# Shaping a minibinder against a Vibrio isochorismatase

The surface covered by this 94-residue minibinder spans two helices of its target, a Vibrio isochorismatase, and the extended segment at the target's N terminus. Aromatic and aliphatic side chains lie there among polar ones. All structures and binding outcomes here come from prediction rather than experiment.

Target sequence: MKTQSINIQITTIDEAIHWQNVATLNINKFRSNPVEGQENLQSNLIRMWNDVHAQAGLALIAMQEEVEVA

Starting binder: MSRRELLESHFLKFLLAFSEQFFEDIASGEDEVDEDAFIELIIKFIKDLRKMGLPHFDKKEFLKKFLESLKDVAKGSKLFDIFDRLKERFAEAV

The predicted pose of the binder on its target:
Amino acid sequence: MKTQSINIQITTIDEAIHWQNVATLNINKFRSNPVEGQENLQSNLIRMWNDVHAQAGLALIAMQEEVEVA
Amino acid sequence: MSRRELLESHFLKFLLAFSEQFFEDIASGEDEVDEDAFIELIIKFIKDLRKMGLPHFDKKEFLKKFLESLKDVAKGSKLFDIFDRLKERFAEAV
């Protein structure tokens, strides 16, 4: 497998929201402003930020469920 | 251990994973990837870290950590030859 990714450690609701905001900002930037000749690099960045957004989203849901139970 | 250190660590890991992907794309013979474009994207990423939650980070220290770690990522790979060119270009970018 040739695709690289990271795992992020998210321990608070504020962290999860922050990561979602950062990921969305970067995804929107690259989708709105594509640069000719950089398509592979930008595609890699969009994929990696989408993965971060997904990780943050799952962490947020899990932590919000814990708060609602309490 | 601090929230800022953890956040910075994650950004460093993100940037290193992106760089490793670039090296693998070059090694696989996928389209010729422009080294200048790669370096420009790295520099922009580091400049944007203040907007991503690190308003007072030390840009030079972050770059130093990145370059040291990048050397380790490139070590033992066919891509070690281009590392010296990348290191030189990053040093010029301040």
């Amino acid at each position: 497998m040739k695709t690289q990714s990271i795992n992020i450690q998210i321990t608070t609701i504020d962290e999860a929201i922050h990561w979602q905001n950062v990921a969305t900002l970067n995804i929107n930037k690259f989708r709105s402003n594509p640069v000719e000749g950089q398509e592979n690099l930008q595609s890699n960045l969009i994929r990696m930020w989408n993965d971060v957004h997904a990780q943050a989203g799952l962490a947020l849901i899990a932590m919000q469920e814990e708060v609602e139970v309490a | 251990m601090s929230r800022r250190e953890l956040l910075e660590s994650h950004f460093l890991k993100f940037l290193l994973a992106f760089s490793e992907q670039f090296f693998e794309d070059i090694a696989s013979g996928e389209d010729e990837v422009d080294e200048d474009a790669f370096i420009e994207l790295i520099i922009k990423f580091i400049k944007d870290l203040r907007k991503m939650g690190l308003p007072h980070f030390d840009k030079k220290e972050f770059l130093k950590k990145f370059l040291e770690s990048l050397k380790d990522v490139a070590k033992g790979s066919k891509l070690f030859d281009i590392f010296d060119r990348l290191k030189e270009r990053f040093a010029e970018a301040v």

Each trial modifies the baseline, the best design so far.

## Trial 1: Position 18

The first substitution is F to V at position 18, in binder helix 1, where the ring rests against target L41, N44, L45 and M48. Predicted affinity after this change is greatly reduced. No reliable complex emerges, probably because the short valine cannot fill this largely hydrophobic patch.

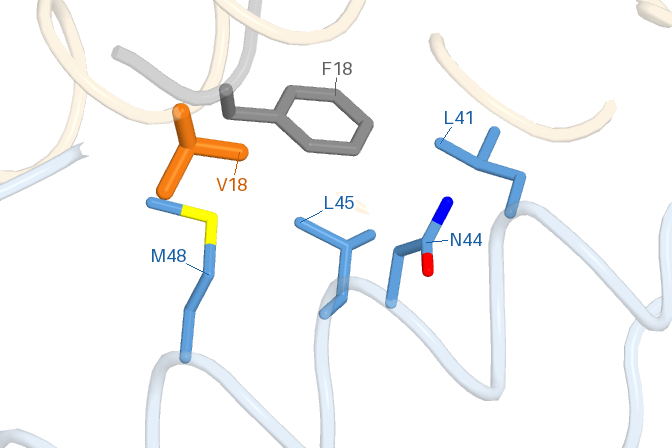
F to V at position 18 beside target L41, N44, L45 and M48, with the old side chain gray, the new one orange and target residues blue. Throughout, dashed lines are the polar contacts of just the one model drawn; the text follows the consensus of the predictions, so the two can differ.

## Trial 2: Positions 28, 52 and 91

This trial combines S to E at position 28, M to F at position 52 and A to E at position 91. Only M52, in a loop, steadily contacts the target, touching V22 and W49 and hydrogen-bonding through its backbone to H18.

It would seem that these substitutions leave predicted affinity lower. F52 keeps the other contacts but loses target W49, E28 grazes target M1 and K2, and E91 stays clear. A rigid ring may fit less well than flexible methionine, though its effect is not isolated.

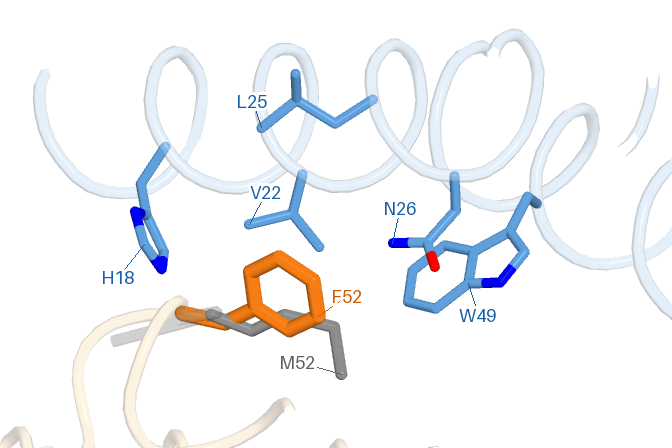
M to F at position 52, with target H18, V22, L25, N26 and W49.

## Trial 3: Positions 6, 17 and 45

The substitutions are L to K at position 6, A to V at position 17 and F to P at position 45. Binder L6 brushes target Q9, A17 lies lightly against target Q4, S5, I6 and M48, and F45 meets target W49.

Bearing these changes, the binder is predicted to bind far less strongly, and its placement becomes uncertain. Proline is a plausible cause, since it removes an aromatic contact and may disrupt helix 2, but valine could also crowd the interface.

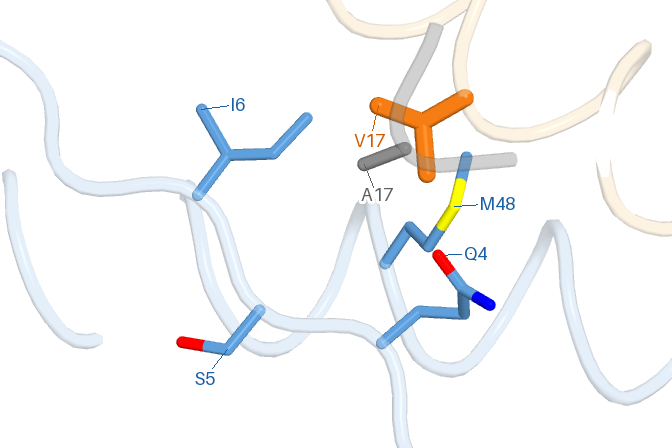
A to V at position 17, with target Q4, S5, I6 and M48.

## Trial 4: Positions 21, 22 and 31

Next come Q to T at position 21, F to K at position 22 and D to L at position 31. Binder Q21 hydrogen-bonds to target R47 and the backbone of K2 and Q4. F22 touches target L41, and D31 skims target N40.

In the modelled complex, this combination is strongly affinity-reducing. No dependable arrangement is found. Threonine may be too short for glutamine's bonds, and lysine puts a charge beside a hydrophobic residue; either could contribute.

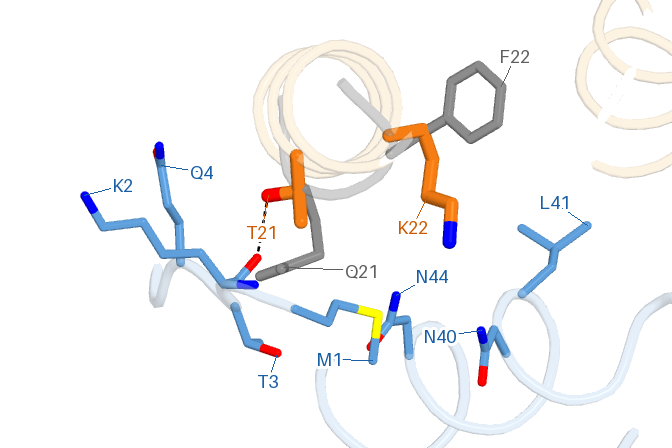
Q to T at position 21 and F to K at position 22, with target M1, K2, T3, Q4, N40, L41 and N44.

## Trial 5: Positions 7 and 33

Here L to R at position 7 accompanies V to Y at position 33. Binder L7 lies against target H18 and W19, while V33, in a loop, has no lasting contact.

Predicted affinity after the pair is improved, and both enter the baseline. R7 retains leucine's partners and adds a salt bridge to target E15, while Y33 reaches target N40 and L41. Binder M52 loses its contacts with target H18 and W49. Arginine seems suited to its site, offering a hydrocarbon stem to the rings and a charge to the acid, but tyrosine may share the credit.

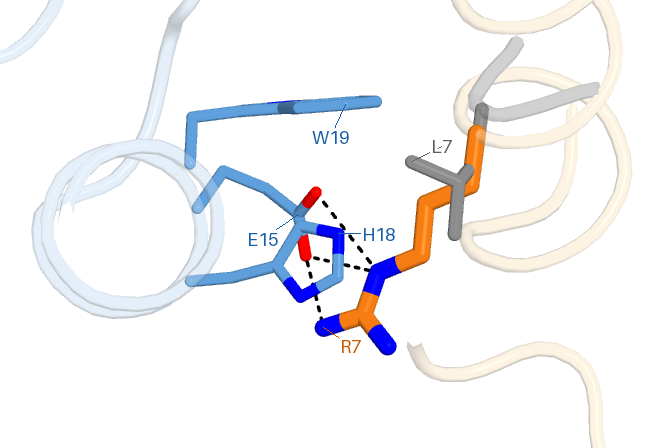
L to R at position 7, with target E15, H18 and W19.

## Trial 6: Position 77

The substitution is S to Y at position 77, in helix 3, where serine makes no consistent target contact. It would seem that tyrosine leaves predicted affinity higher, and it is carried forward.

Y77 only grazes target Q4. Elsewhere, binder F38 meets target L41 and binder L41 meets target F30, while hydrogen bonds to target Q4 and N40 disappear. The gain may reflect a resettling of the binder, since the direct contact explains little.

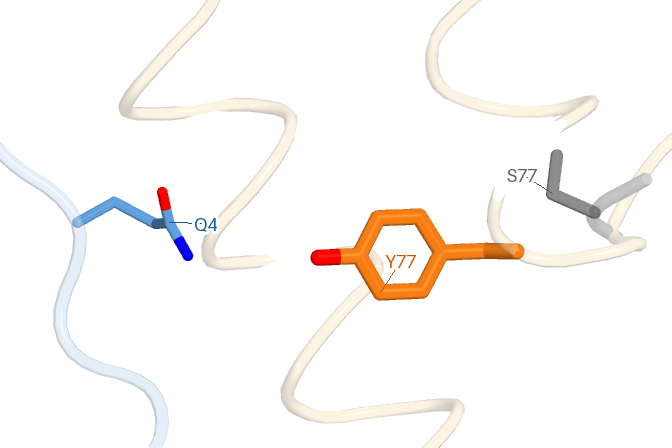
S to Y at position 77 near target Q4, with the old binder laid onto the new pose.

## Trial 7: Position 32

This trial changes E to G at position 32, a loop site without regular target contact. Bearing glycine, the binder is predicted to bind with about the same strength, so the baseline stands. G32 also makes no contact, suggesting that this side chain is dispensable.

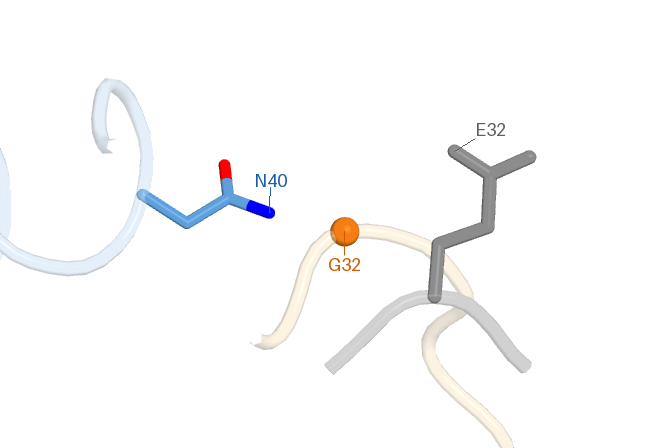
E to G at position 32, with target N40.

## Trial 8: Positions 21, 45 and 52

The substitutions are Q to S at position 21, F to W at position 45 and M to L at position 52. Binder Q21 links the target's N terminus to R47, F45 touches target W49, and M52 touches target V22.

For the predicted complex, this variant is sharply affinity-reducing. S21 trades glutamine's bonds for one to target N44. W45 keeps target W49 and adds N26 and F30, while L52 shifts to target N26 and K29. These new contacts apparently fail to offset the lost ones, though no single change can be blamed.

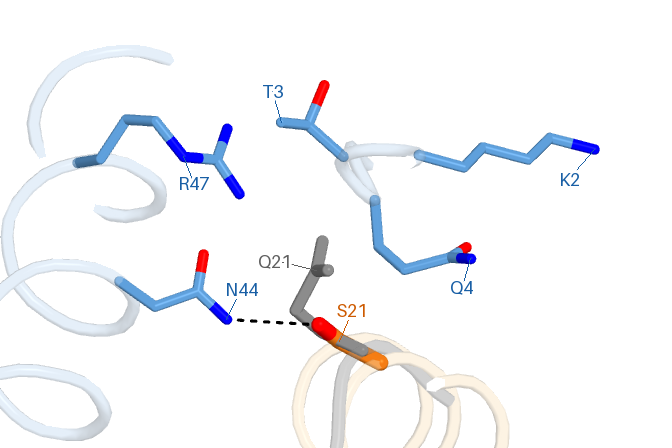
Q to S at position 21, with target K2, T3, Q4, N44 and R47.

## Trial 9: Positions 14, 18 and 41

This trial makes F to L at position 14, F to L at position 18 and L to A at position 41. Binder F14 nestles among target I6, L45, M48, W49 and V52, with F18 alongside. Binder L41 touches target F30, Q38, L41 and L45.

Computed affinity after these substitutions is greatly reduced. L14 loses target L45 while gaining I8, L18 loses target N44 and M48, and A41 retains only target L41. All remain nonpolar, so the likely problem is lost volume and fit.

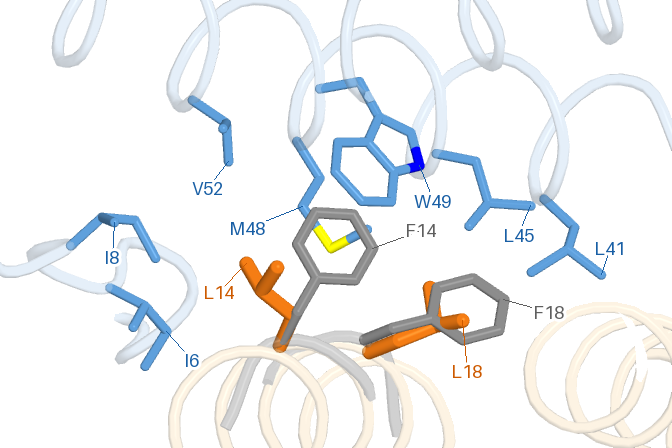
F to L at positions 14 and 18, with target I6, I8, L41, L45, M48, W49 and V52.

## Trial 10: Position 24

The substitution is E to L at position 24, where glutamate brushes target M1 and K2. It would seem that leucine leaves predicted affinity about where it was, and it is not retained. L24 leans on target K2, perhaps exchanging a weak charge attraction for a comparable nonpolar contact.

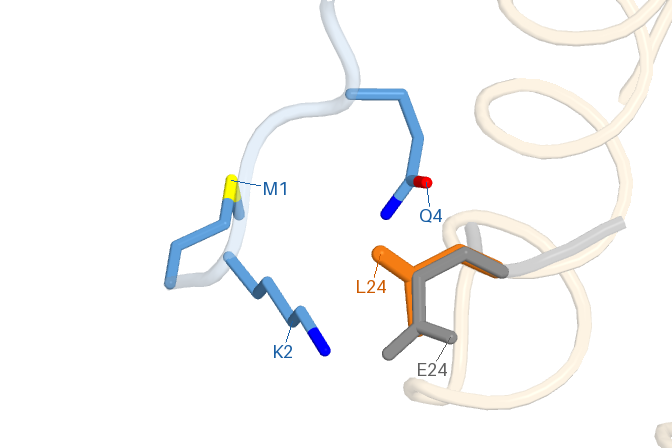
E to L at position 24, with target M1, K2 and Q4.

## Trial 11: Positions 21 and 37

Here Q to M at position 21 joins A to Y at position 37. Binder Q21 bonds to target K2, Q4 and R47, and A37 touches target Q38.

Bearing both, the binder is expected to bind with essentially unchanged strength, and the baseline stays. M21 gives up the hydrogen bonds but lies against target Q4, N44 and M48. Y37 spreads across target V35, Q38, L41 and Q42, hydrogen-bonding to the last. Either methionine's length makes it an adequate replacement, or tyrosine offsets a loss.

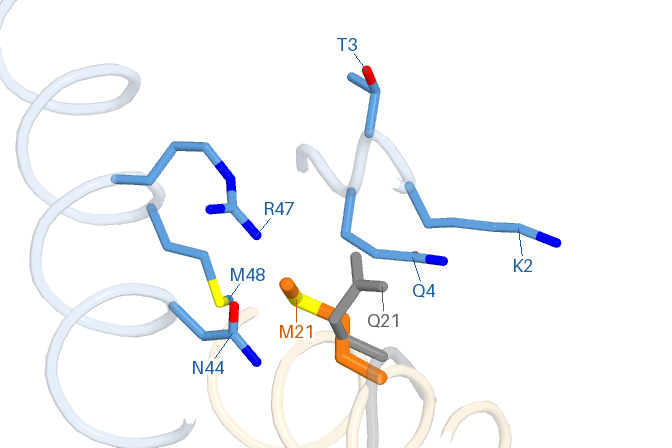
Q to M at position 21, with target K2, T3, Q4, N44, R47 and M48.

## Trial 12: Positions 11, 22 and 24

The substitutions are F to L at position 11, F to L at position 22 and E to M at position 24. Binder F11 spans target W19, V22 and W49. F22 lightly touches target L41, and E24 grazes target M1 and K2.

In the model, this variant is strongly affinity-reducing. L11 keeps only target W19, whereas L22 contacts target L41 and M24 contacts target K2 and Q4. Losing the ring between the tryptophans is the likeliest cause, although F22 might also support the binder's fold.

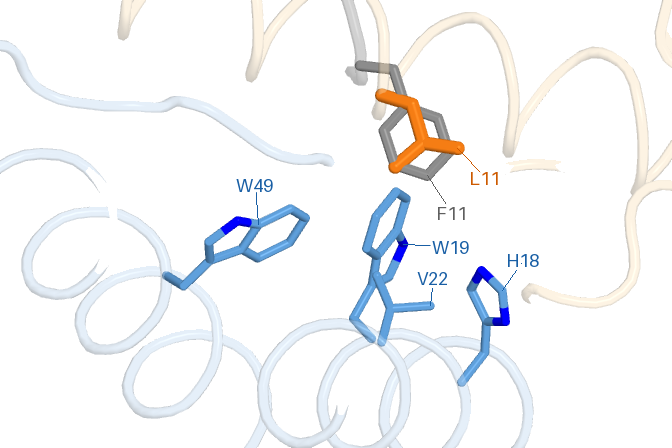
F to L at position 11, with target H18, W19, V22 and W49.

## Trial 13: Position 14

This trial changes F to V at position 14, whose ring contacts target I6, L45, M48, W49 and V52. Predicted affinity after the substitution is reduced. V14 reaches only I6 and W49, probably leaving the pocket underfilled. Binder K13 and A17 gain nearby contacts, which may soften the loss.

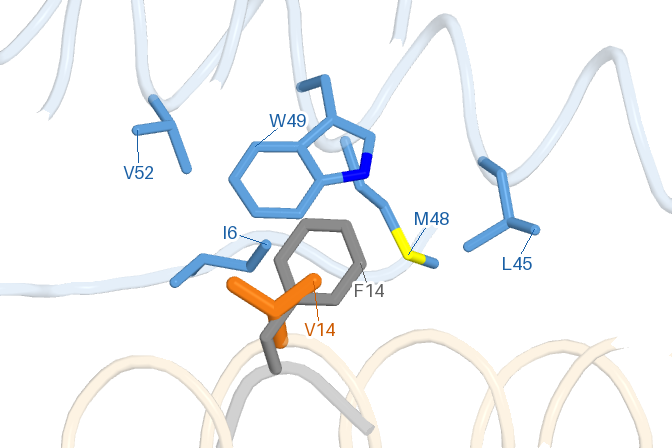
F to V at position 14, with target I6, L45, M48, W49 and V52.

## Trial 14: Positions 28 and 61

S to E at position 28 returns, now with E to A at position 61. Neither original residue steadily touches the target. It would seem that the pair leaves computed affinity roughly where it was, so neither is kept.

E28 skims target M1 and K2, and A61 makes no contact. This hints that the other substitutions caused the decline in trial 2, although the baseline has since changed.

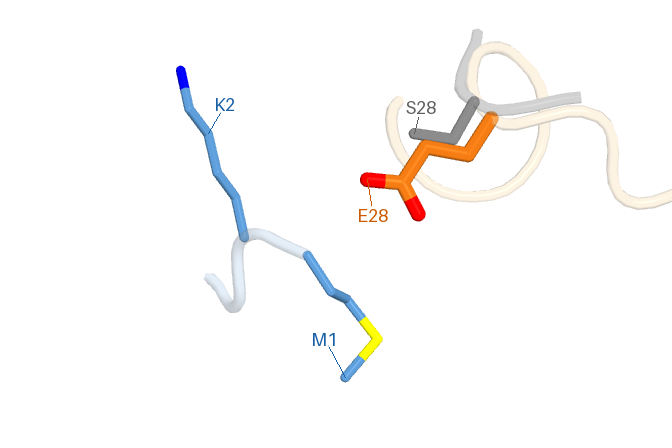
S to E at position 28, with target M1 and K2.

## Trial 15: Position 41

The substitution is L to R at position 41, in binder helix 2, facing target F30, Q38, L41 and L45. Bearing arginine, the binder is predicted to bind far less strongly.

R41 instead touches target V35 and hydrogen-bonds to Q38 and Q42, while binder F11 loses target W49. The charged group apparently turns toward polar partners, vacating a hydrophobic patch that leucine filled.

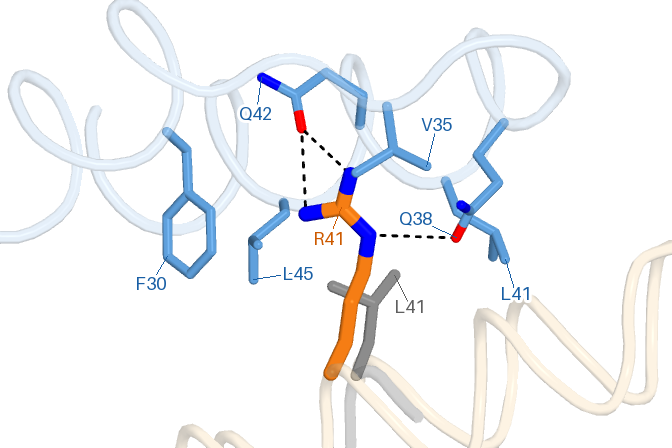
L to R at position 41, with target F30, V35, Q38, L41, Q42 and L45.

## Trial 16: Positions 10, 20 and 32

This trial combines H to N at position 10, E to A at position 20 and E to G at position 32. Binder H10 touches target I8, Q9 and W19 and hydrogen-bonds to the Q9 backbone. E20 touches target Q4, and E32 has no steady partner.

For the predicted complex, this variant is affinity-enhancing and becomes the baseline. N10 preserves the backbone bond and the I8 and W19 contacts, and A20 still meets Q4. Binder L6 gains target Q9, and binder K13 bonds to the backbone of target N7. Since G32 alone was neutral, the smaller residues at positions 10 and 20 may let helix 1 settle closer to the target's extended segment.

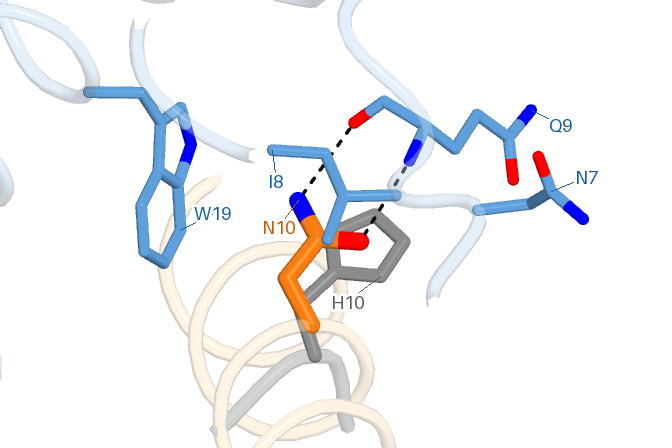
H to N at position 10, with target N7, I8, Q9 and W19.

## What the target wants

The best design carries the substitutions from trials 5, 6 and 16. Its interface is modelled with confidence, and its predicted affinity is far above that of the starting binder.

Final binder: MSRRELRESNFLKFLLAFSAQFFEDIASGEDGYDEDAFIELIIKFIKDLRKMGLPHFDKKEFLKKFLESLKDVAKGYKLFDIFDRLKERFAEAV

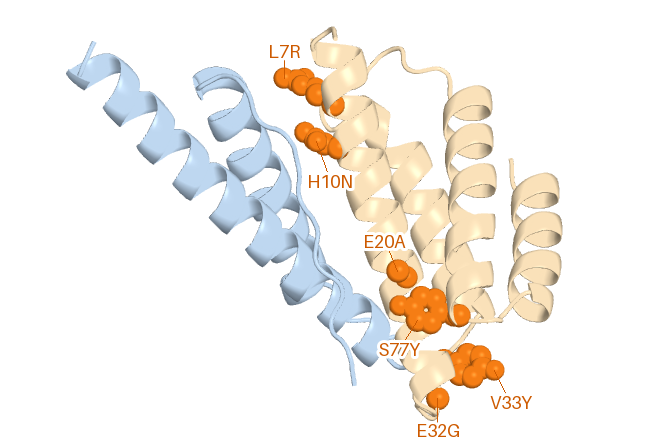
The final complex, with the target pale blue, the binder pale orange and side chains that differ from the start shown as orange spheres.

The predictions favor large hydrophobic side chains along binder helix 1: F14 and F18 over the patch around target L45 and M48, and probably F11 between target W19 and W49. Helix 2 extends this surface with binder L41 against the target's leucines and F45 against target W49.

Around that core, they favor R7 reaching target E15, a compact hydrogen-bonding residue at position 10, a long side chain at position 21 and Y77 near target Q4. Only the last was tested alone. Y33 and A20 also arrived in favorable combinations, although Y33 has no steady contact in the final complex. Positions 24, 28, 32 and 61 appear tolerant.

The changes to avoid, by these predictions, are shrinking the core rings, placing arginine at position 41 and, less certainly, shortening residue 21 or putting proline in helix 2.